Scientist: The target is the lysozyme inhibitor LprI-like N-terminal domain-containing protein from Terribacillus.

Target sequence: MVQVVDVPLRGSVKTGNLGYYQVYQNGTYEEFHPSVDTNNINTAGKEEYLKRLNGMEEADRNAEVKSTTQDMIDQEDERYKKWDAVLNEIYNALQEQLPADEMDKLREGQRNWIRNRDTQAEEASLKYEGGTLQPLEAIATKATITKERCYELVASYMK

Starting minibinder: GPNAAKRLLREYDRVEAAYEARIAEDPGNEELKAAYAELFQTVWRHSHAFMKLDDPDATPEQRRRGLEVHEEIKGLIARVERLLA

Predicted starting complex, target first:
Amino acid sequence: MVQVVDVPLRGSVKTGNLGYYQVYQNGTYEEFHPSVDTNNINTAGKEEYLKRLNGMEEADRNAEVKSTTQDMIDQEDERYKKWDAVLNEIYNALQEQLPADEMDKLREGQRNWIRNRDTQAEEASLKYEGGTLQPLEAIATKATITKERCYELVASYMK
Amino acid sequence: GPNAAKRLLREYDRVEAAYEARIAEDPGNEELKAAYAELFQTVWRHSHAFMKLDDPDATPEQRRRGLEVHEEIKGLIARVERLLA
Repeated sequence: MVQVVDVPLRGSVKTGNLGYYQVYQNGTYEEFHPSVDTNNINTAGKEEYLKRLNGMEEADRNAEVKSTTQDMIDQEDERYKKWDAVLNEIYNALQEQLPADEMDKLREGQRNWIRNRDTQAEEASLKYEGGTLQPLEAIATKATITKERCYELVASYMK
Repeated sequence: GPNAAKRLLREYDRVEAAYEARIAEDPGNEELKAAYAELFQTVWRHSHAFMKLDDPDATPEQRRRGLEVHEEIKGLIARVERLLA
């Protein structure tokens, strides 16, 4: 299990990016990407995703803390978008590899998780109610919860 | 008192508002900008630590660390206030 870091602080705004898509171009894939034909391809995804997530986590750790609240909000919004995009990639990969009954459970869990994420971010921000740190805390929490979900899905469902 | 972290945040919010008003009129005040940047970064980086001051379940070590951060932030607030005067 990757140690989750309690590094402070992120921030920014929800931007439920619903434009998730897989984009790659190659003439070879024109053969109509037949569904992934081997469990081996699906299984190799876990290690590759963990390495990718760890690299993103390290980049987050090395990011310079901004000098004003608004600049920090912008940085945390970009962090949220980065993790949200990868979460969508993980979800789409799982949709292609999981048995239908397991995917049905994941789909329902993901809908519940999305609602809970927004509530959790708002609740976390209340300690700063009335100040400019409040929206910063909300988006930082949203980004962190989204990152944690990426790790959770990879750990729980990928091989 | 029993709301030390909350009062510190109120002080911070007041100082930030005064800072924003001054920089709008004096955008070239680099000394004030640098002092505020250190204050903001310290508050944001260490908020979890000083928020423990208001947590009834905080351990003695967490309270001790929270007090250290609280005193550091009060010093940074005082510096910004002096530059705003």

Every structure here is a computed model of the complex, and every binding outcome is a prediction rather than a measurement.

Does F40N+H48F in the binder improve binding, or is it a liability?

Colleague: It's predicted to be a large liability. In the parent, meaning the best design so far, F40 on helix 2 packs against target S67, T68, T69, M72, L133 and L136, while H48 has no steady contact. The variant has no reliable pose, perhaps because small, polar asparagine cannot replace that packing.

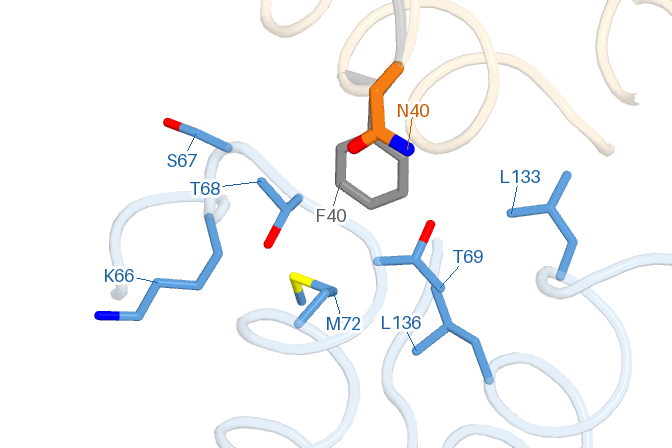
F40N is overlaid on the parent's pose near target T69, M72 and L136, with the old side chain gray, the new one orange and target residues blue. In every panel, a dashed line is a polar contact in that particular model; only those that persist from model to model count as bonds in the text.

Scientist: Is E16K+A58P a favourable change?

Colleague: No, it's predicted to be unfavourable. E16 on binder helix 1 hydrogen-bonds to target T69 and T132. Lysine reverses the charge and, in a different pose, meets target L133 and forms a salt bridge with E137, apparently a poor trade. Binder loop position 58 makes no steady contact either way.

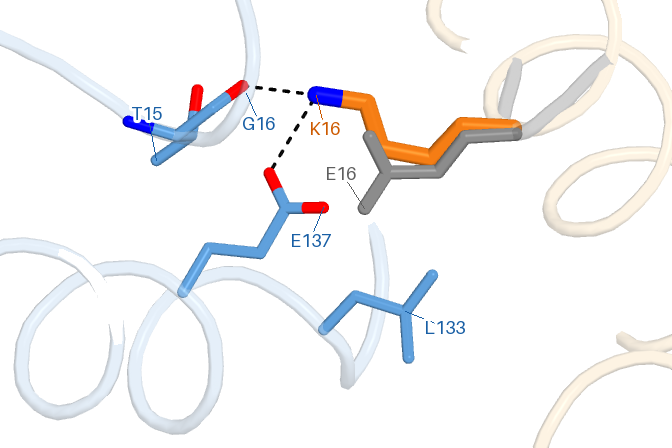
E16K is shown in the new pose near target L133 and E137.

Scientist: Should W44L+H48L bind worse than the parent?

Colleague: Yes, far worse in the prediction. W44 on binder helix 2 lies against target R10, M72, L136, E137 and A140, and the variant cannot be placed confidently. Leucine may be too small to cover that surface, though H48L could also contribute.

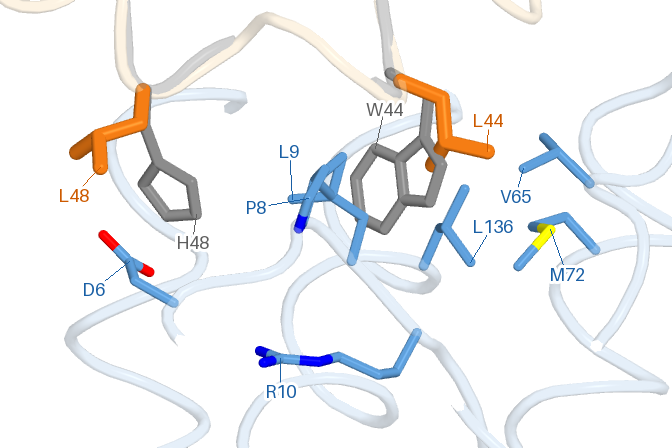
W44L+H48L is overlaid on the parent's pose near target R10, M72 and L136.

Scientist: In the model, does L9Q+D13E+W44H tighten or loosen the complex?

Colleague: It loosens the modelled complex greatly, and the pose changes. Binder Q9 loses leucine's packing on target Y128, while E13 trades a glancing contact with target G131 and T132 for a salt bridge to K127. Binder H44 keeps target A140 and hydrogen-bonds to E137 and, through its backbone, T144, but leaves M72 and L136. The polar gains seem not to repay the lost packing.

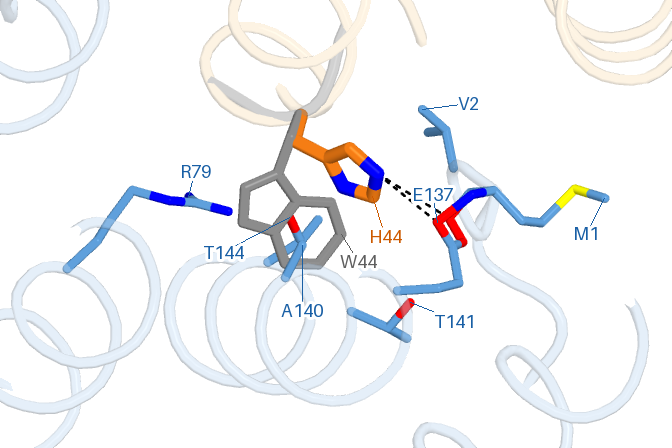
W44H is shown in the new pose near target E137, A140 and T144.

Scientist: True or false: with V43W+W44E, the binder no longer binds as well as the parent.

Colleague: True, predicted binding is much weaker, with no dependable pose. Binder V43 only grazes target L133, and tryptophan may not fit there. W44E removes the broad ring and could put a negative charge beside target E137.

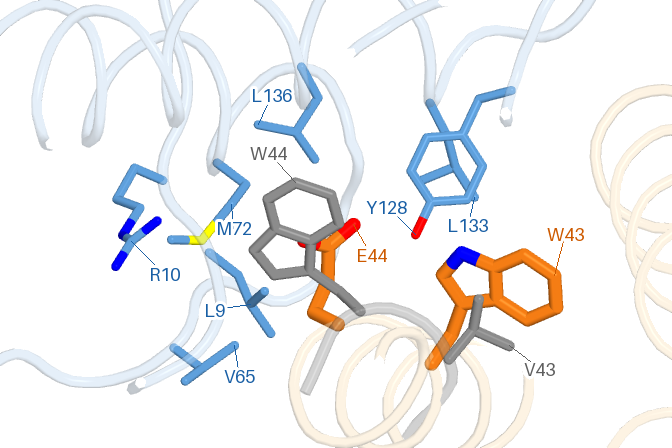
V43W+W44E is overlaid on the parent's pose near target M72, L133 and L136.

Scientist: Does E16H+Y36S+Q41N help, or is it a liability?

Colleague: It's a large predicted liability. Binder H16 still bonds to target T69 but loses T132, and S36, like the tyrosine before it, brushes target S67. Binder Q41 hydrogen-bonds to the backbone of target V65 and K66, whereas the shorter asparagine only packs against V65. The pose shifts, taking binder F40 off target S67, T68 and T69.

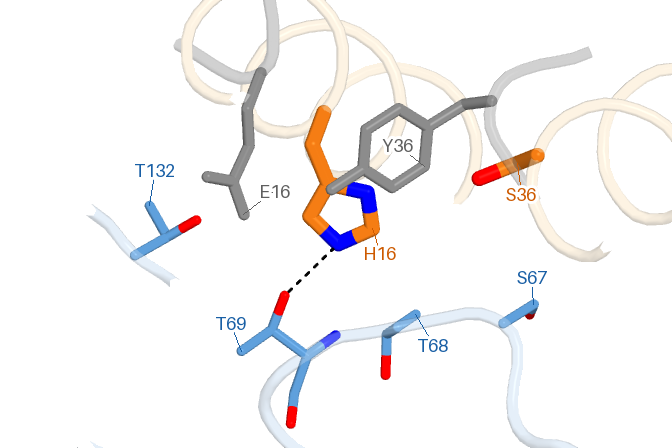
E16H+Y36S is shown with target S67, T68, T69 and T132.

Scientist: Could you say whether R10P+Y12L+D13E is favourable?

Colleague: It's computed to be strongly unfavourable, leaving the pose uncertain. Binder Y12 rests on target L133 in the parent, and leucine may not reach it. Binder R10 has no steady contact, but proline there could disrupt helix 1.

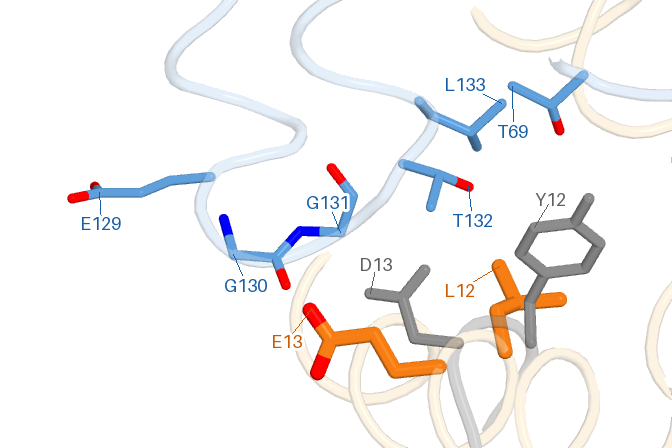
Y12L+D13E is overlaid on the parent's pose near target G131, T132 and L133.

Scientist: Should L9A+Q41K bind worse than the parent?

Colleague: Yes, it's expected to bind far worse, and no clear pose emerges. Alanine probably falls short of target Y128, and lysine may not reproduce glutamine's hydrogen bonds to the target backbone.

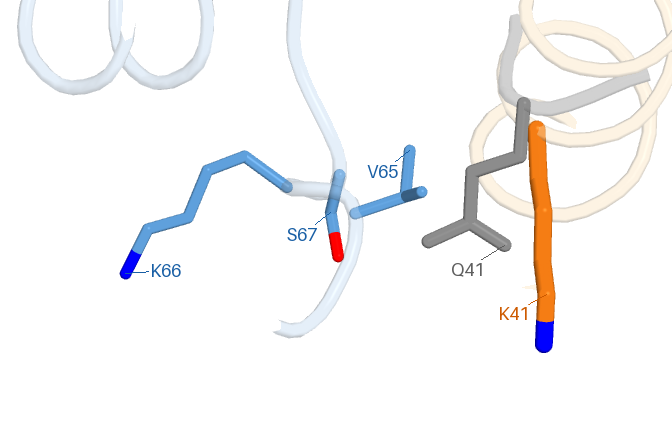
Q41K is overlaid on the parent's pose near target V65, K66 and S67.

Scientist: Does F40Y+Q41S+R45L tighten or loosen the complex?

Colleague: It loosens the modelled complex sharply, with no trustworthy pose. The binder gains a hydroxyl at closely packed position 40, shortens its hydrogen-bonding side chain at 41 and loses the arginine that rests on target P8. Any of these could be responsible.

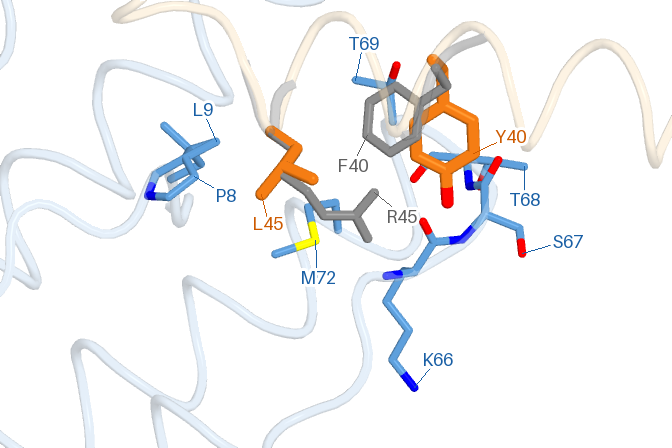
F40Y+R45L is overlaid on the parent's pose near target P8, T69 and M72.

Scientist: True or false: G28D+E81R binds less well than the parent.

Colleague: False, it's predicted to bind better and becomes the parent. Binder positions 28, in a loop, and 81, on helix 3, have no steady target contact before or after, so contacts don't explain the gain.

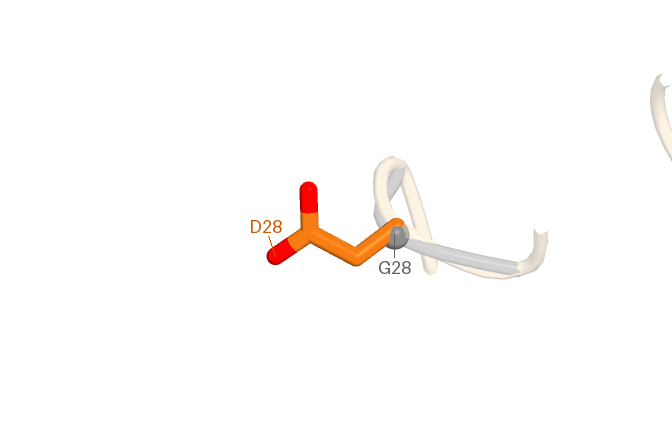
G28D is shown in the new pose, with no target residue close enough to draw.

Scientist: Does K6R+S47R+F50L improve binding, or is it a liability?

Colleague: It improves predicted binding, and all three edits carry forward. S47 on binder helix 2 packs against and hydrogen-bonds to target Y128. Arginine keeps the packing, bonds to Y128 through its own backbone and adds a salt bridge to target E137, a plausible source of the gain, though it isn't tested alone. Binder R6 now grazes target K127, and position 50 stays out of contact.

The pose also shifts. Target L133 now meets binder L9 and V43 instead of Y12, binder H48 hydrogen-bonds to target Y128, and binder M51 leaves target K127.

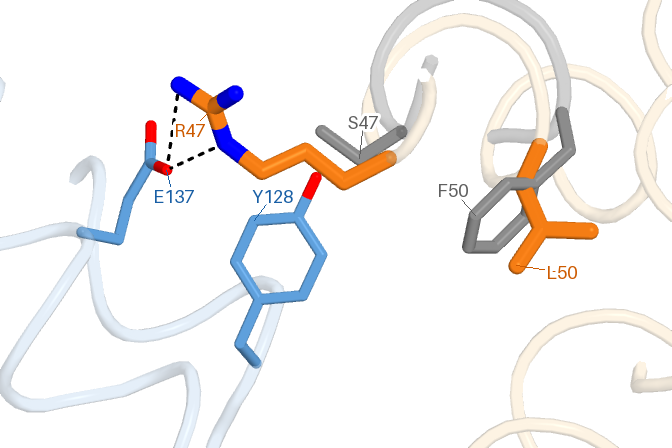
S47R+F50L is shown with target Y128 and E137.

Scientist: Is R6K+M51L favourable?

Colleague: It's neutral in the prediction, so the parent stays. Binder L51 keeps methionine's packing on target Y128 and adds K127. Binder K6 loses arginine's faint contact, and L9 comes off target L133.

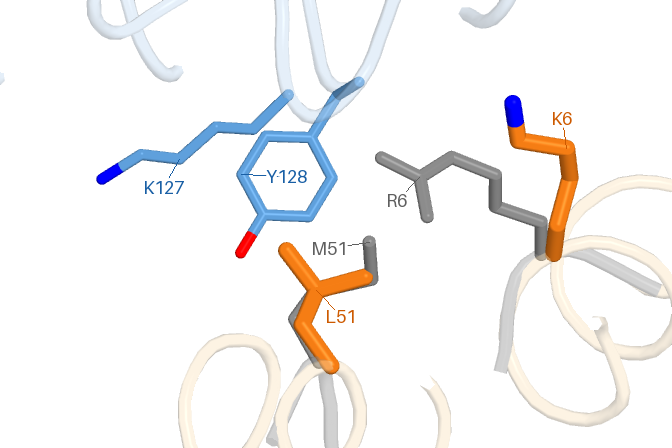
R6K+M51L is shown with target K127 and Y128.

Scientist: Should E20D+F40V bind worse than the parent?

Colleague: No, predicted binding is about the same, and the parent stays. Binder V40 keeps target S67, T68 and M72 but loses K66, T69 and L136, while position 20 has no steady contact. Binder Q41 loses its bond to target V65, but D13 gains packing on target G131 and hydrogen bonds to T132, which may compensate. A smaller hydrophobic side chain seems tolerable at 40.

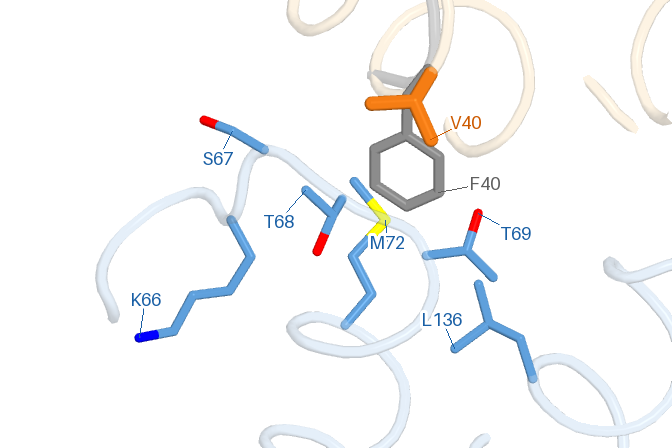
F40V is shown with target S67, T68, M72 and L136.

Scientist: Does E16L+F40Q+M51W tighten or loosen the complex?

Colleague: It loosens the modelled complex greatly. Binder L16 still touches target T132 but cannot make glutamate's hydrogen bonds. Binder Q40 bonds to target T68 and T69 but loses L136, and W51 adds packing on target K127 and a bond to Y128. Those gains may not offset the lost bonds at 16 and the cost of burying an amide at 40.

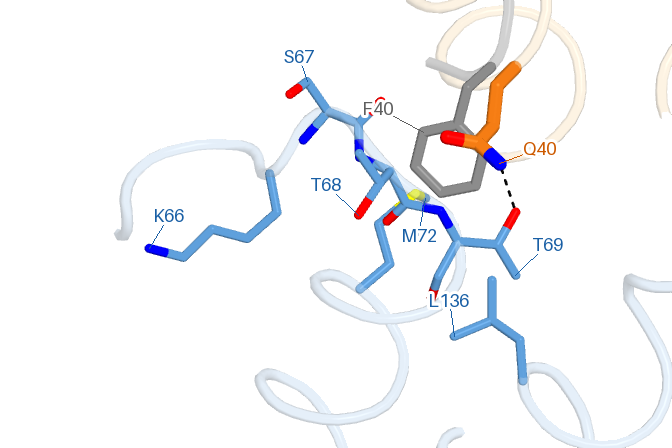
F40Q is shown with target T68, T69, M72 and L136.

Scientist: True or false: D13V+E16T+F40N binds less well than the parent.

Colleague: True, far less well in the prediction. Binder position 13 still only skims target G130 and G131, while the shorter T16 loses target T69 and T132. Binder N40 bonds to target S67 and T69 but packs only on M72. Again, polar bonds at 40 don't appear to make up the losses.

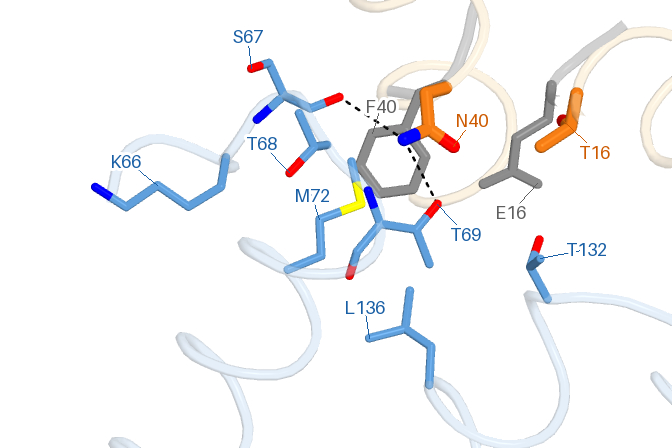
E16T+F40N is shown with target S67, T69, M72 and T132.

Scientist: Does R6K+D28G improve binding, or is it a liability?

Colleague: Neither, it's predicted to be neutral, so the parent stays. Binder position 6 loses its light touch on target K127, and 28 remains out of contact. Both edits restore starting residues, suggesting that the earlier gains owe little to R6 or D28.

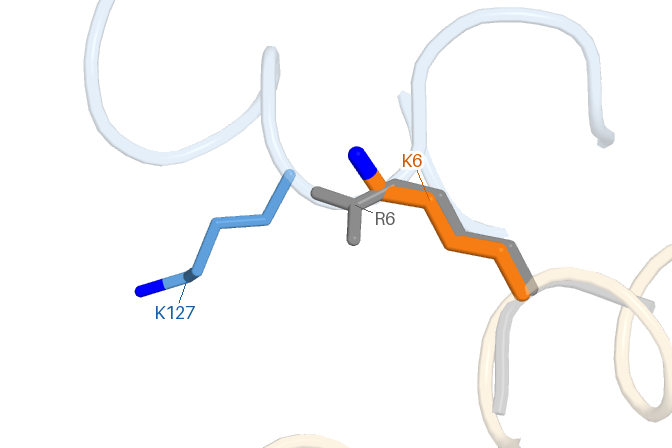
R6K is shown with target K127.

Scientist: Which design is best overall, and what does this target want?

Colleague: The best carries K6R+G28D+S47R+F50L+E81R. It has a confidently modelled interface and is predicted to bind far better than the start.

Final sequence: GPNAARRLLREYDRVEAAYEARIAEDPDNEELKAAYAELFQTVWRHRHALMKLDDPDATPEQRRRGLEVHEEIKGLIARVRRLLA

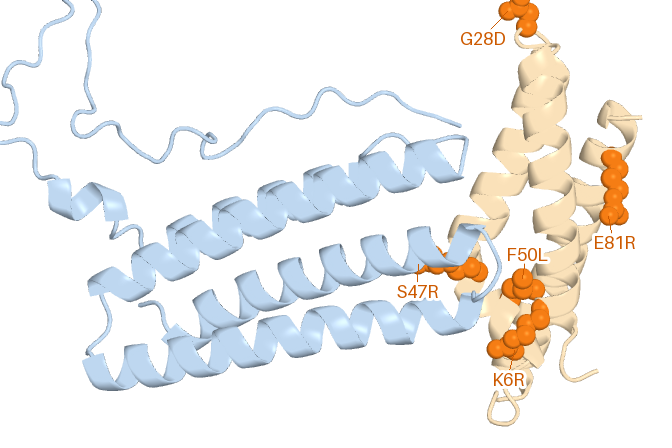
The final complex shows the target in pale blue and the binder in pale orange, with side chains changed from the start as orange spheres.

Colleague: The predictions favour an interface carried by binder helix 2. They favour tryptophan at 44, over target M72, L136, E137 and A140, and a hydrophobic side chain at 40, either phenylalanine or valine, against target S67, T68 and M72. Around that core, binder E16 bonds to target T69 and T132, Q41 reaches the target's loop backbone, and positively charged R47 pairs with target E137. Binder L9, H48 and M51 gather around target Y128, with leucine also tolerated at 51.

The predictions disfavour variants that put a polar residue at 40, replace W44, lose the hydrogen bonds at 16 or 41, or put proline in helix 1. Because every variant combines edits, these preferences for single positions remain inferences.